An arginine in a loop of the target, a bacterial transposase, gives a charged border to a site built largely from hydrophobic strand residues. Against it lies a helical minibinder of 84 residues. The structures are all models, so every effect on binding is a prediction drawn from them, not a measurement.

Target sequence: MSGNRPHYGRWPQHDFTSLKKLRPQSVTSRIQPGSDVIVCAEMDEQWGYVGAKSRQRWLFYAYDRLRKTVVAHVFGERTMATLGRLMSLLSPFDVVIWMTDGWPLYESRLKGKLHVISKRYTQRIERLNLNLRQHLARLGRKSLSFSKSVELHDKVIGHYLNIKHYQ

Starting binder sequence: MLSREFRKRAVEMILNAAKELGFSKRKIEAFKIILEDFADEYDDEEFLRLAISIAEFLDRYSKRKGRYRRRFRRLLRRYLRRRR

That arginine is Arg65. The binder's second helix lies beside it, across the target's Val39, Cys40, Val96, Ile97 and Met99, while the third follows the target from Gly112 to Ser118. Each mutant is built on, and compared with, the best design so far, which we call the template. Mutated residues are always the binder's, and the residues they touch are the target's.

We begin with Arg4Glu and Ser53Gln. Arg4, in the first helix, has no lasting contact, and Ser53, in the third, grazes Val116. For binding to the target, the pair is predicted to be beneficial, and both mutations enter the template. Glu4 stays off the interface, but Gln53 packs against Val116 and hydrogen-bonds to the Ile117 backbone. The longer reach of glutamine is the likelier explanation, though it is not tested alone.

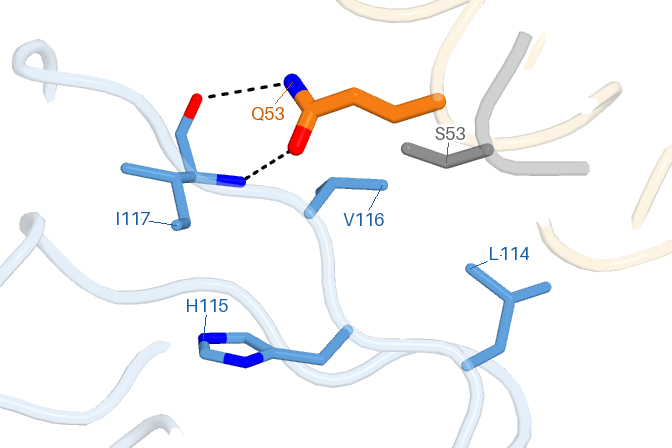
Ser53Gln beside the target's Val116 and Ile117, with the old side chain gray, the new one orange and target residues blue. Dashes in these pictures mark polar contacts in a single prediction; the text counts only contacts that most of the models share.

Next come Phe31Glu and Glu46Tyr. Phe31, in the second helix, rests on Val96 and Leu114; Glu46, in the third, hydrogen-bonds to Ser118. This mutant shows greatly reduced predicted binding. Glu31 holds on to nothing, and Tyr46 trades the hydrogen bond for packing against Ser118 and Arg120. A carboxylate is probably a poor replacement for a ring on such a greasy patch.

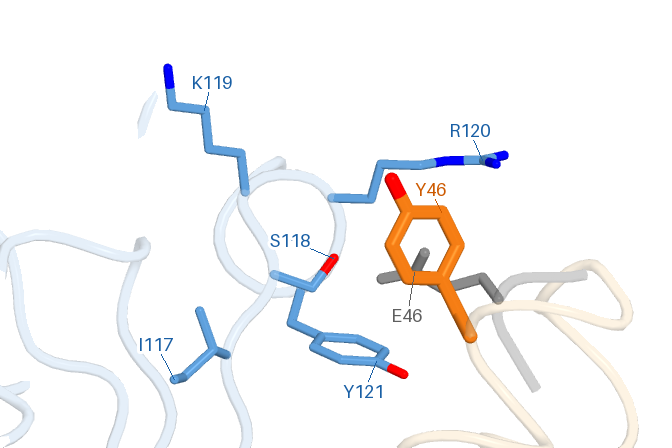
Glu46Tyr near the target's Ser118, Lys119 and Arg120.

Phe31Ala changes the same ring on Val96 and Leu114, while Gln53Phe replaces the amide bonded to Ile117. The modeled interaction loses much strength against the template. Ala31 reaches neither partner, and Phe53 lies on His115 and Val116 but has no side-chain group to bond with the backbone. Either loss could be responsible.

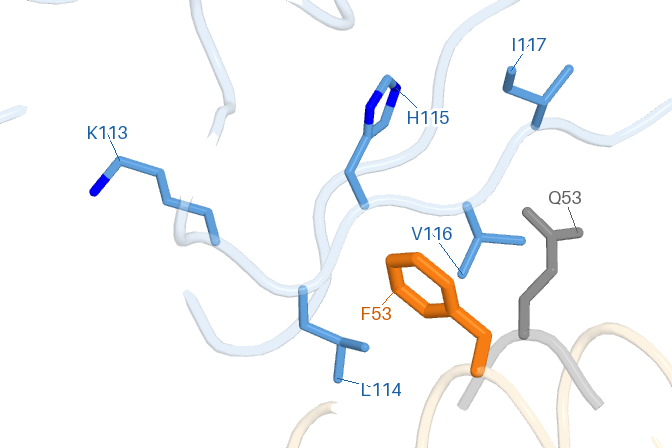
Gln53Phe alongside the target's His115, Val116 and Ile117.

Glu41Pro and Ile54Leu alter two light contacts: Glu41, at the end of the second helix, brushes Arg65 and Arg120, and Ile54, in the third, brushes Ile97, Leu114 and Val116. The predicted effect on binding is very harmful. Leu54 packs against Leu114, but Pro41 makes no lasting contact, the binder shifts, and its Asp37 loses the salt bridge to Arg65. Proline may distort the helix end, or leucine may fit differently.

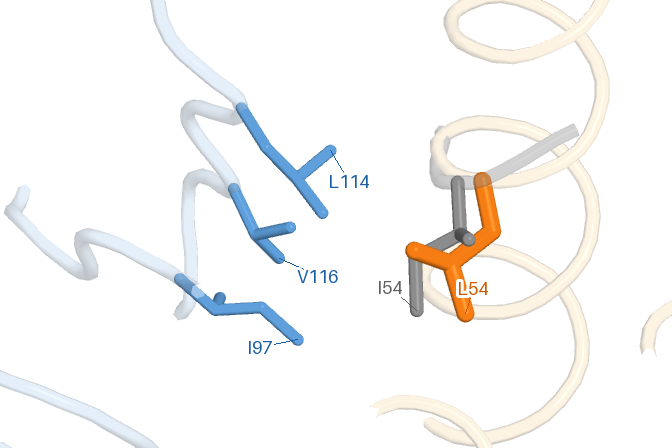
Ile54Leu among the target's Ile97, Leu114 and Val116.

Ile33Val shortens a second-helix residue lying on Leu66, and Gln53Leu changes the glutamine on Val116 and Ile117. The mutant shows much weaker computed binding. Val33 still meets Leu66 and Leu53 still meets Val116, but the backbone hydrogen bond is gone, as is the packing of the binder's Leu50 on Val116. Hydrophobic contact alone seems insufficient at position 53, although Val33 may contribute.

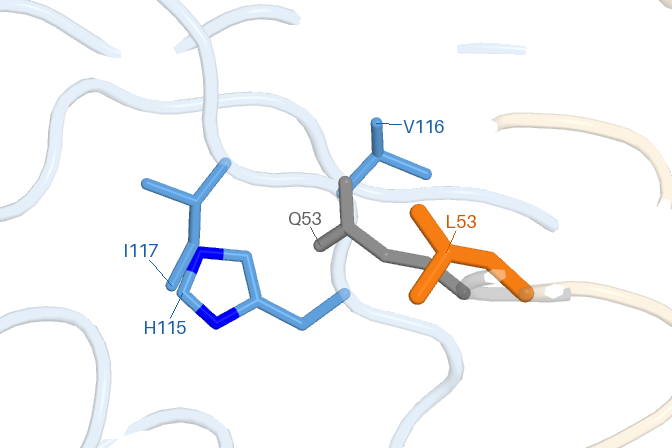
Gln53Leu next to the target's Val116 and Ile117.

Phe31His and Gln53Lys put polar side chains at the Val96/Leu114 patch and the Val116/Ile117 strand, respectively. The interaction is predicted to fall far below the template's. His31 keeps Val96 but loses Leu114, and Lys53 only skims His115. Histidine is presumably too small and polar to cover the patch, and lysine evidently does not reproduce the amide's bond.

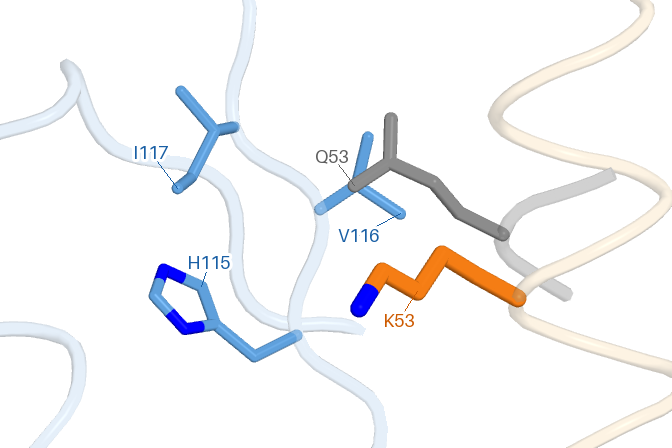
Gln53Lys by the target's His115, Val116 and Ile117.

Tyr42Phe and Arg49Asn follow. Tyr42, in the loop between the second and third helices, hydrogen-bonds to Arg65 and packs against it and Arg120; Arg49, in the third helix, grazes Ile117, Ser118 and Lys119. For binding, the pair is computed to be harmful. Phe42 retains only the packing on Arg65, while Asn49 gains a hydrogen bond to the Ile117 backbone. The missing hydroxyl may cost more than that bond returns.

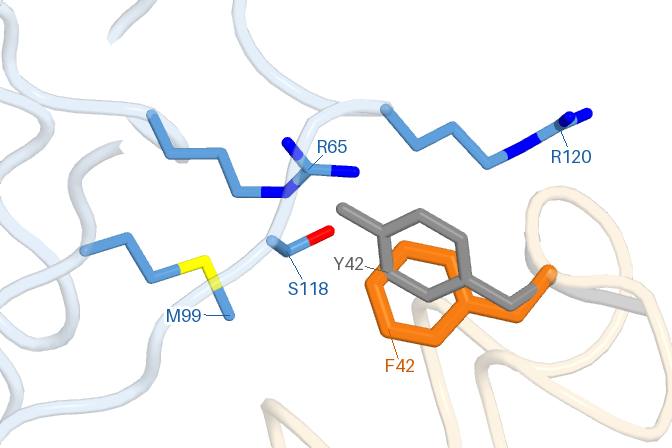
Tyr42Phe near the target's Arg65 and Arg120.

Ala30Leu enlarges a small second-helix residue sitting on Val39 and Val96, and Glu41Ile replaces the acid that brushes Arg65 and Arg120. This mutant shows sharply reduced binding in the model. Leu30 touches Val39 alone and Ile41 leans on Arg120, while the binder's Ile34 leaves Ile97 and its Tyr42 loses the bond to Arg65. Leucine may be propping the helix off the surface.

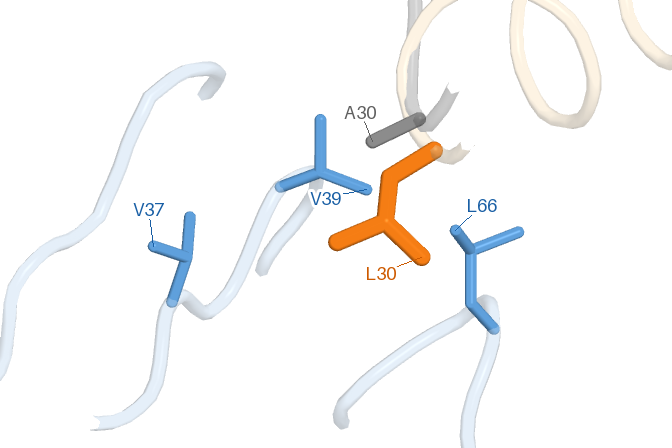
Ala30Leu near the target's Val37, Val39 and Leu66, with the old binder laid onto the new pose.

Glu41Gly revisits that acid near the two arginines, together with Arg60Asn in the third helix, where Arg60 lightly touches Gly112 and Lys113. The predicted interaction loses strength against the template. Neither new residue keeps a contact, and the binder's Ile34 comes off Val39. Glycine may loosen the helix end, but these contact changes are too modest to settle the cause.

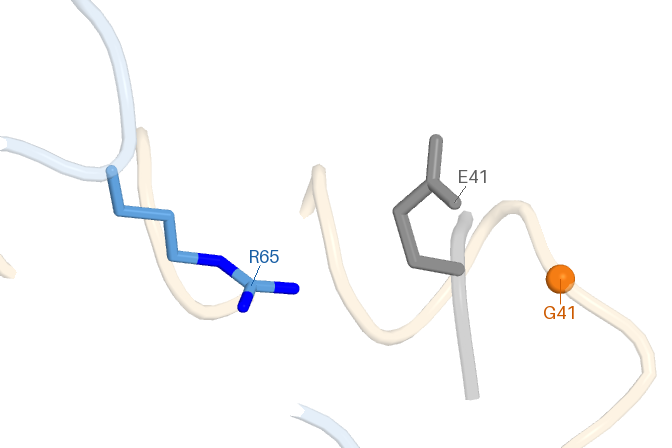
Glu41Gly near the target's Arg65.

Arg26Asn and Phe38Tyr both lie in the second helix. Arg26 packs against Val37 and forms a salt bridge with Asp94, and Phe38 rests on Met99. The expected effect on binding is harmful. Tyr38 preserves the Met99 contact, whereas Asn26 reaches neither of the arginine's partners. Lost length and charge at position 26 would account for this, though the added hydroxyl could matter too.

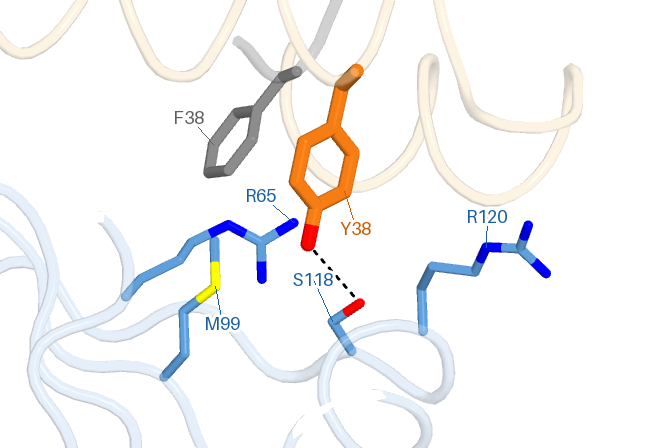
Phe38Tyr beside the target's Met99, Arg65 and Arg120.

Then we have Ile34Phe and Phe57Glu. Ile34, in the second helix, sits on Val39, Cys40 and Ile97; Phe57, in the third, lies against Lys113 and Leu114. The mutant shows far poorer predicted binding. Phe34 spreads to Arg65 and Met99, while the binder's Phe38 loses Met99, which suggests crowding. Glu57 meets Leu114 and His115, putting charge where a ring had been. More contacts need not mean a better fit.

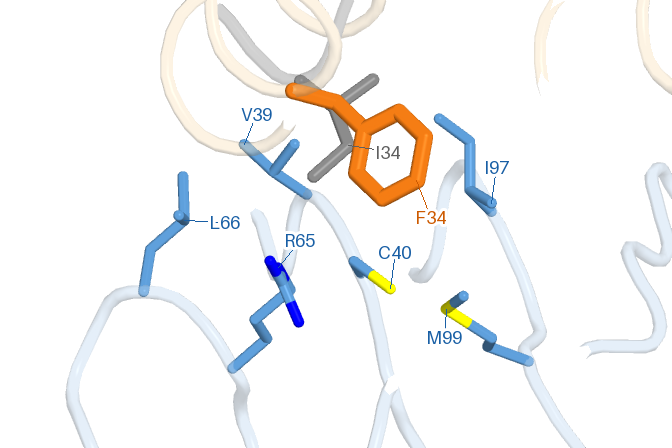
Ile34Phe among the target's Val39, Cys40, Arg65, Ile97 and Met99.

Ala30Ser changes the residue on Val39 and Val96, and Leu50Val changes a third-helix residue on Val116. The modeled interaction gains strength over the template, and both mutations are carried forward. Ser30 and Val50 keep the same partners. Elsewhere, the binder's Asp43 forms a salt bridge with Arg120 and its Glu46 bonds to the Lys119 backbone. Compact side chains may let the helices settle more favorably, but we cannot divide the credit.

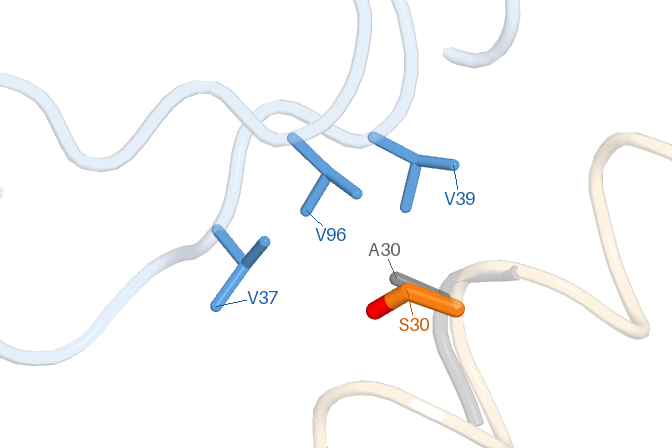
Ala30Ser by the target's Val37, Val39 and Val96.

Phe57Tyr adds a hydroxyl to the ring on Lys113 and Leu114, and Arg67Val changes a fourth-helix residue with no lasting target contact. For binding, this combination is predicted to be harmful. Tyr57 keeps both partners and Val67 stays off the interface, although the binder's Asp43 loses its salt bridge to Arg120. Nothing at the mutated positions explains the decline.

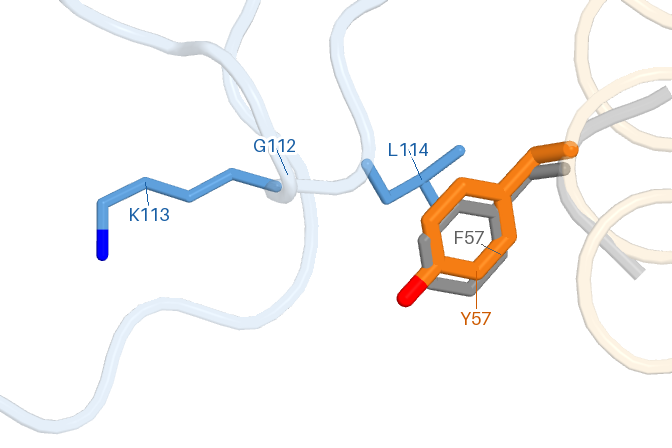
Phe57Tyr against the target's Gly112, Lys113 and Leu114.

Phe57Tyr, at the same Lys113/Leu114 contact, is now paired with Asp40Glu, at a second-helix position that makes no steady contact. This mutant shows essentially unchanged predicted binding, and the template stands. Tyr57 packs against Leu114 alone, and Glu40 finds no partner. Tyrosine therefore seems tolerable, which casts some suspicion on Arg67Val in the previous mutant.

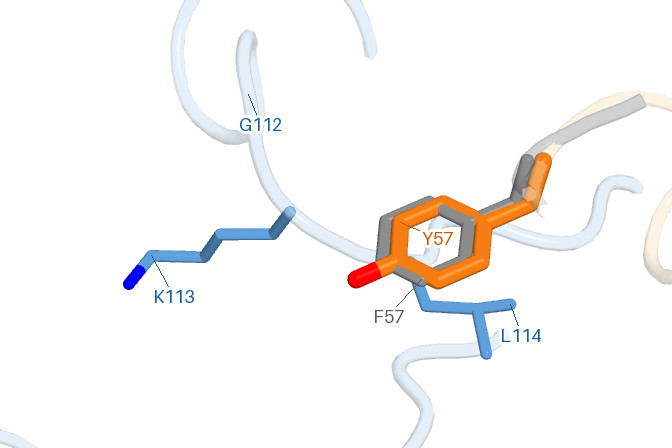
Phe57Tyr beside the target's Lys113 and Leu114.

Asp37Asn and Glu41Asp both face Arg65 from the second helix, where Asp37 makes a salt bridge and Glu41 only a glancing contact. The computed interaction is far weaker than the template's. Asn37 hydrogen-bonds to Arg65 and touches Leu66, Asp41 bridges to Arg65 and Arg124, and the binder's Glu46 loses the Lys119 backbone. New salt bridges from position 41 apparently cannot replace the charge at 37.

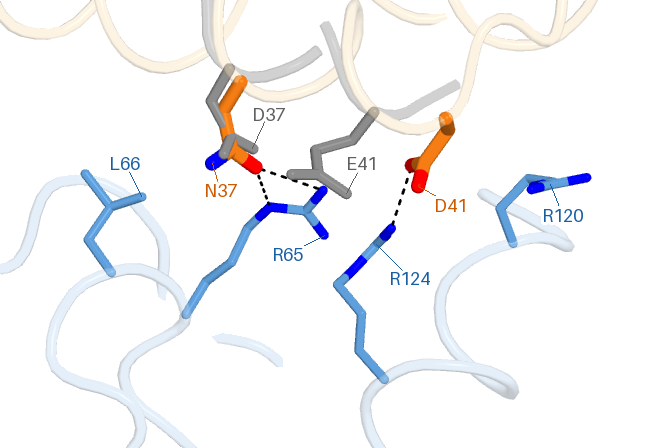
Asp37Asn and Glu41Asp near the target's Arg65, Leu66, Arg120 and Arg124.

Arg26His replaces a residue that in this template bonds to the Ser35 backbone and packs against Val37, and Ile54Asp replaces the one brushing Ile97, Leu114 and Val116. The pair is predicted to be very harmful to binding. The model no longer places the binder reliably, so we cannot read new contacts. A charge in the hydrophobic surroundings of position 54 is a plausible cause, as is the shorter reach of histidine.

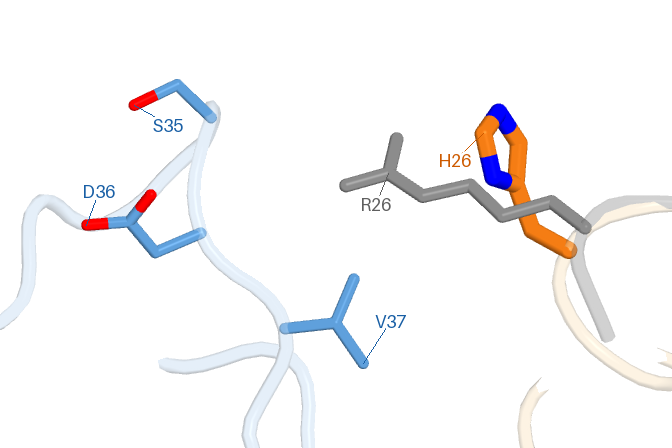
Arg26His near the target's Ser35, Asp36 and Val37, with the mutant laid onto the earlier design's pose.

Asp37Asn, at the salt bridge to Arg65, is combined with Phe57Tyr, on Lys113 and Leu114. The mutant shows greatly reduced predicted binding. Tyr57 stays on Leu114, but Asn37 has no lasting contact, and the binder's Tyr42 also loses its bond to Arg65. Since Tyr57 was tolerated alongside Glu40, and both Asn37 mutants fare badly, the lost charge is the likeliest cause.

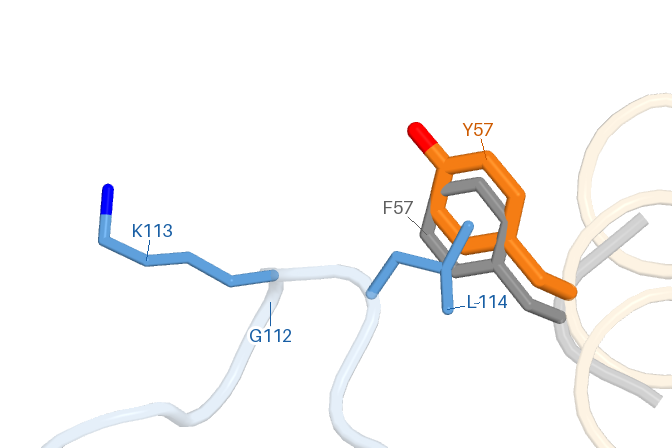
Phe57Tyr near the target's Gly112, Lys113 and Leu114.

The best design overall is thus the template carrying Arg4Glu, Ala30Ser, Leu50Val and Ser53Gln. It is predicted to bind far better than the starting design, and its interface is modeled with confidence.

Final binder sequence: MLSEEFRKRAVEMILNAAKELGFSKRKIESFKIILEDFADEYDDEEFLRVAIQIAEFLDRYSKRKGRYRRRFRRLLRRYLRRRR

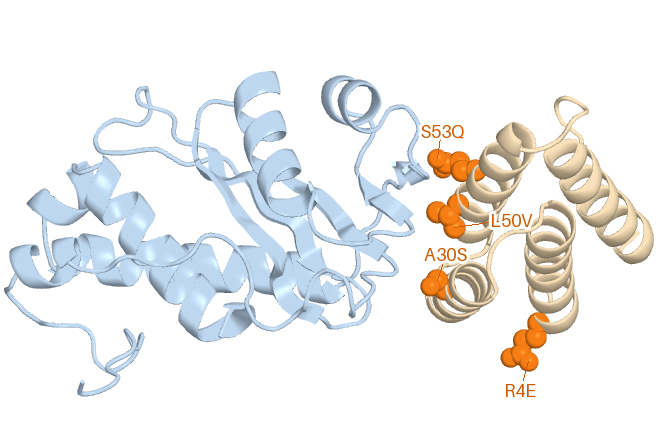
The final complex, with the target pale blue, the binder pale orange and side chains that differ from the start as orange spheres.

For this target, the predictions favor a closely fitted hydrophobic center with specific polar contacts around it, bearing in mind that the mutations all came in pairs. On the binder's second helix, that means Phe31 over the target's Val96 and Leu114, Ile34 on Val39, Cys40 and Ile97, and Phe38 on Met99, with a small residue at 30 and a long arginine at 26. On the third, it means a compact Val50 on Val116, isoleucine at 54, an aromatic ring at 57, and Gln53 to bond with the Ile117 backbone.

At the basic edge, the models favor the binder's Asp37 and Tyr42 against the target's Arg65, Asp43 against Arg120, and Glu46 against Ser118 and the Lys119 backbone. They argue against extra bulk at binder positions 30 and 34, a smaller or polar residue at 31, and acids at 54 or 57. They also disfavor giving up the amide at 53, the charge at 37 or the glutamate at 41, even when the replacement makes new contacts.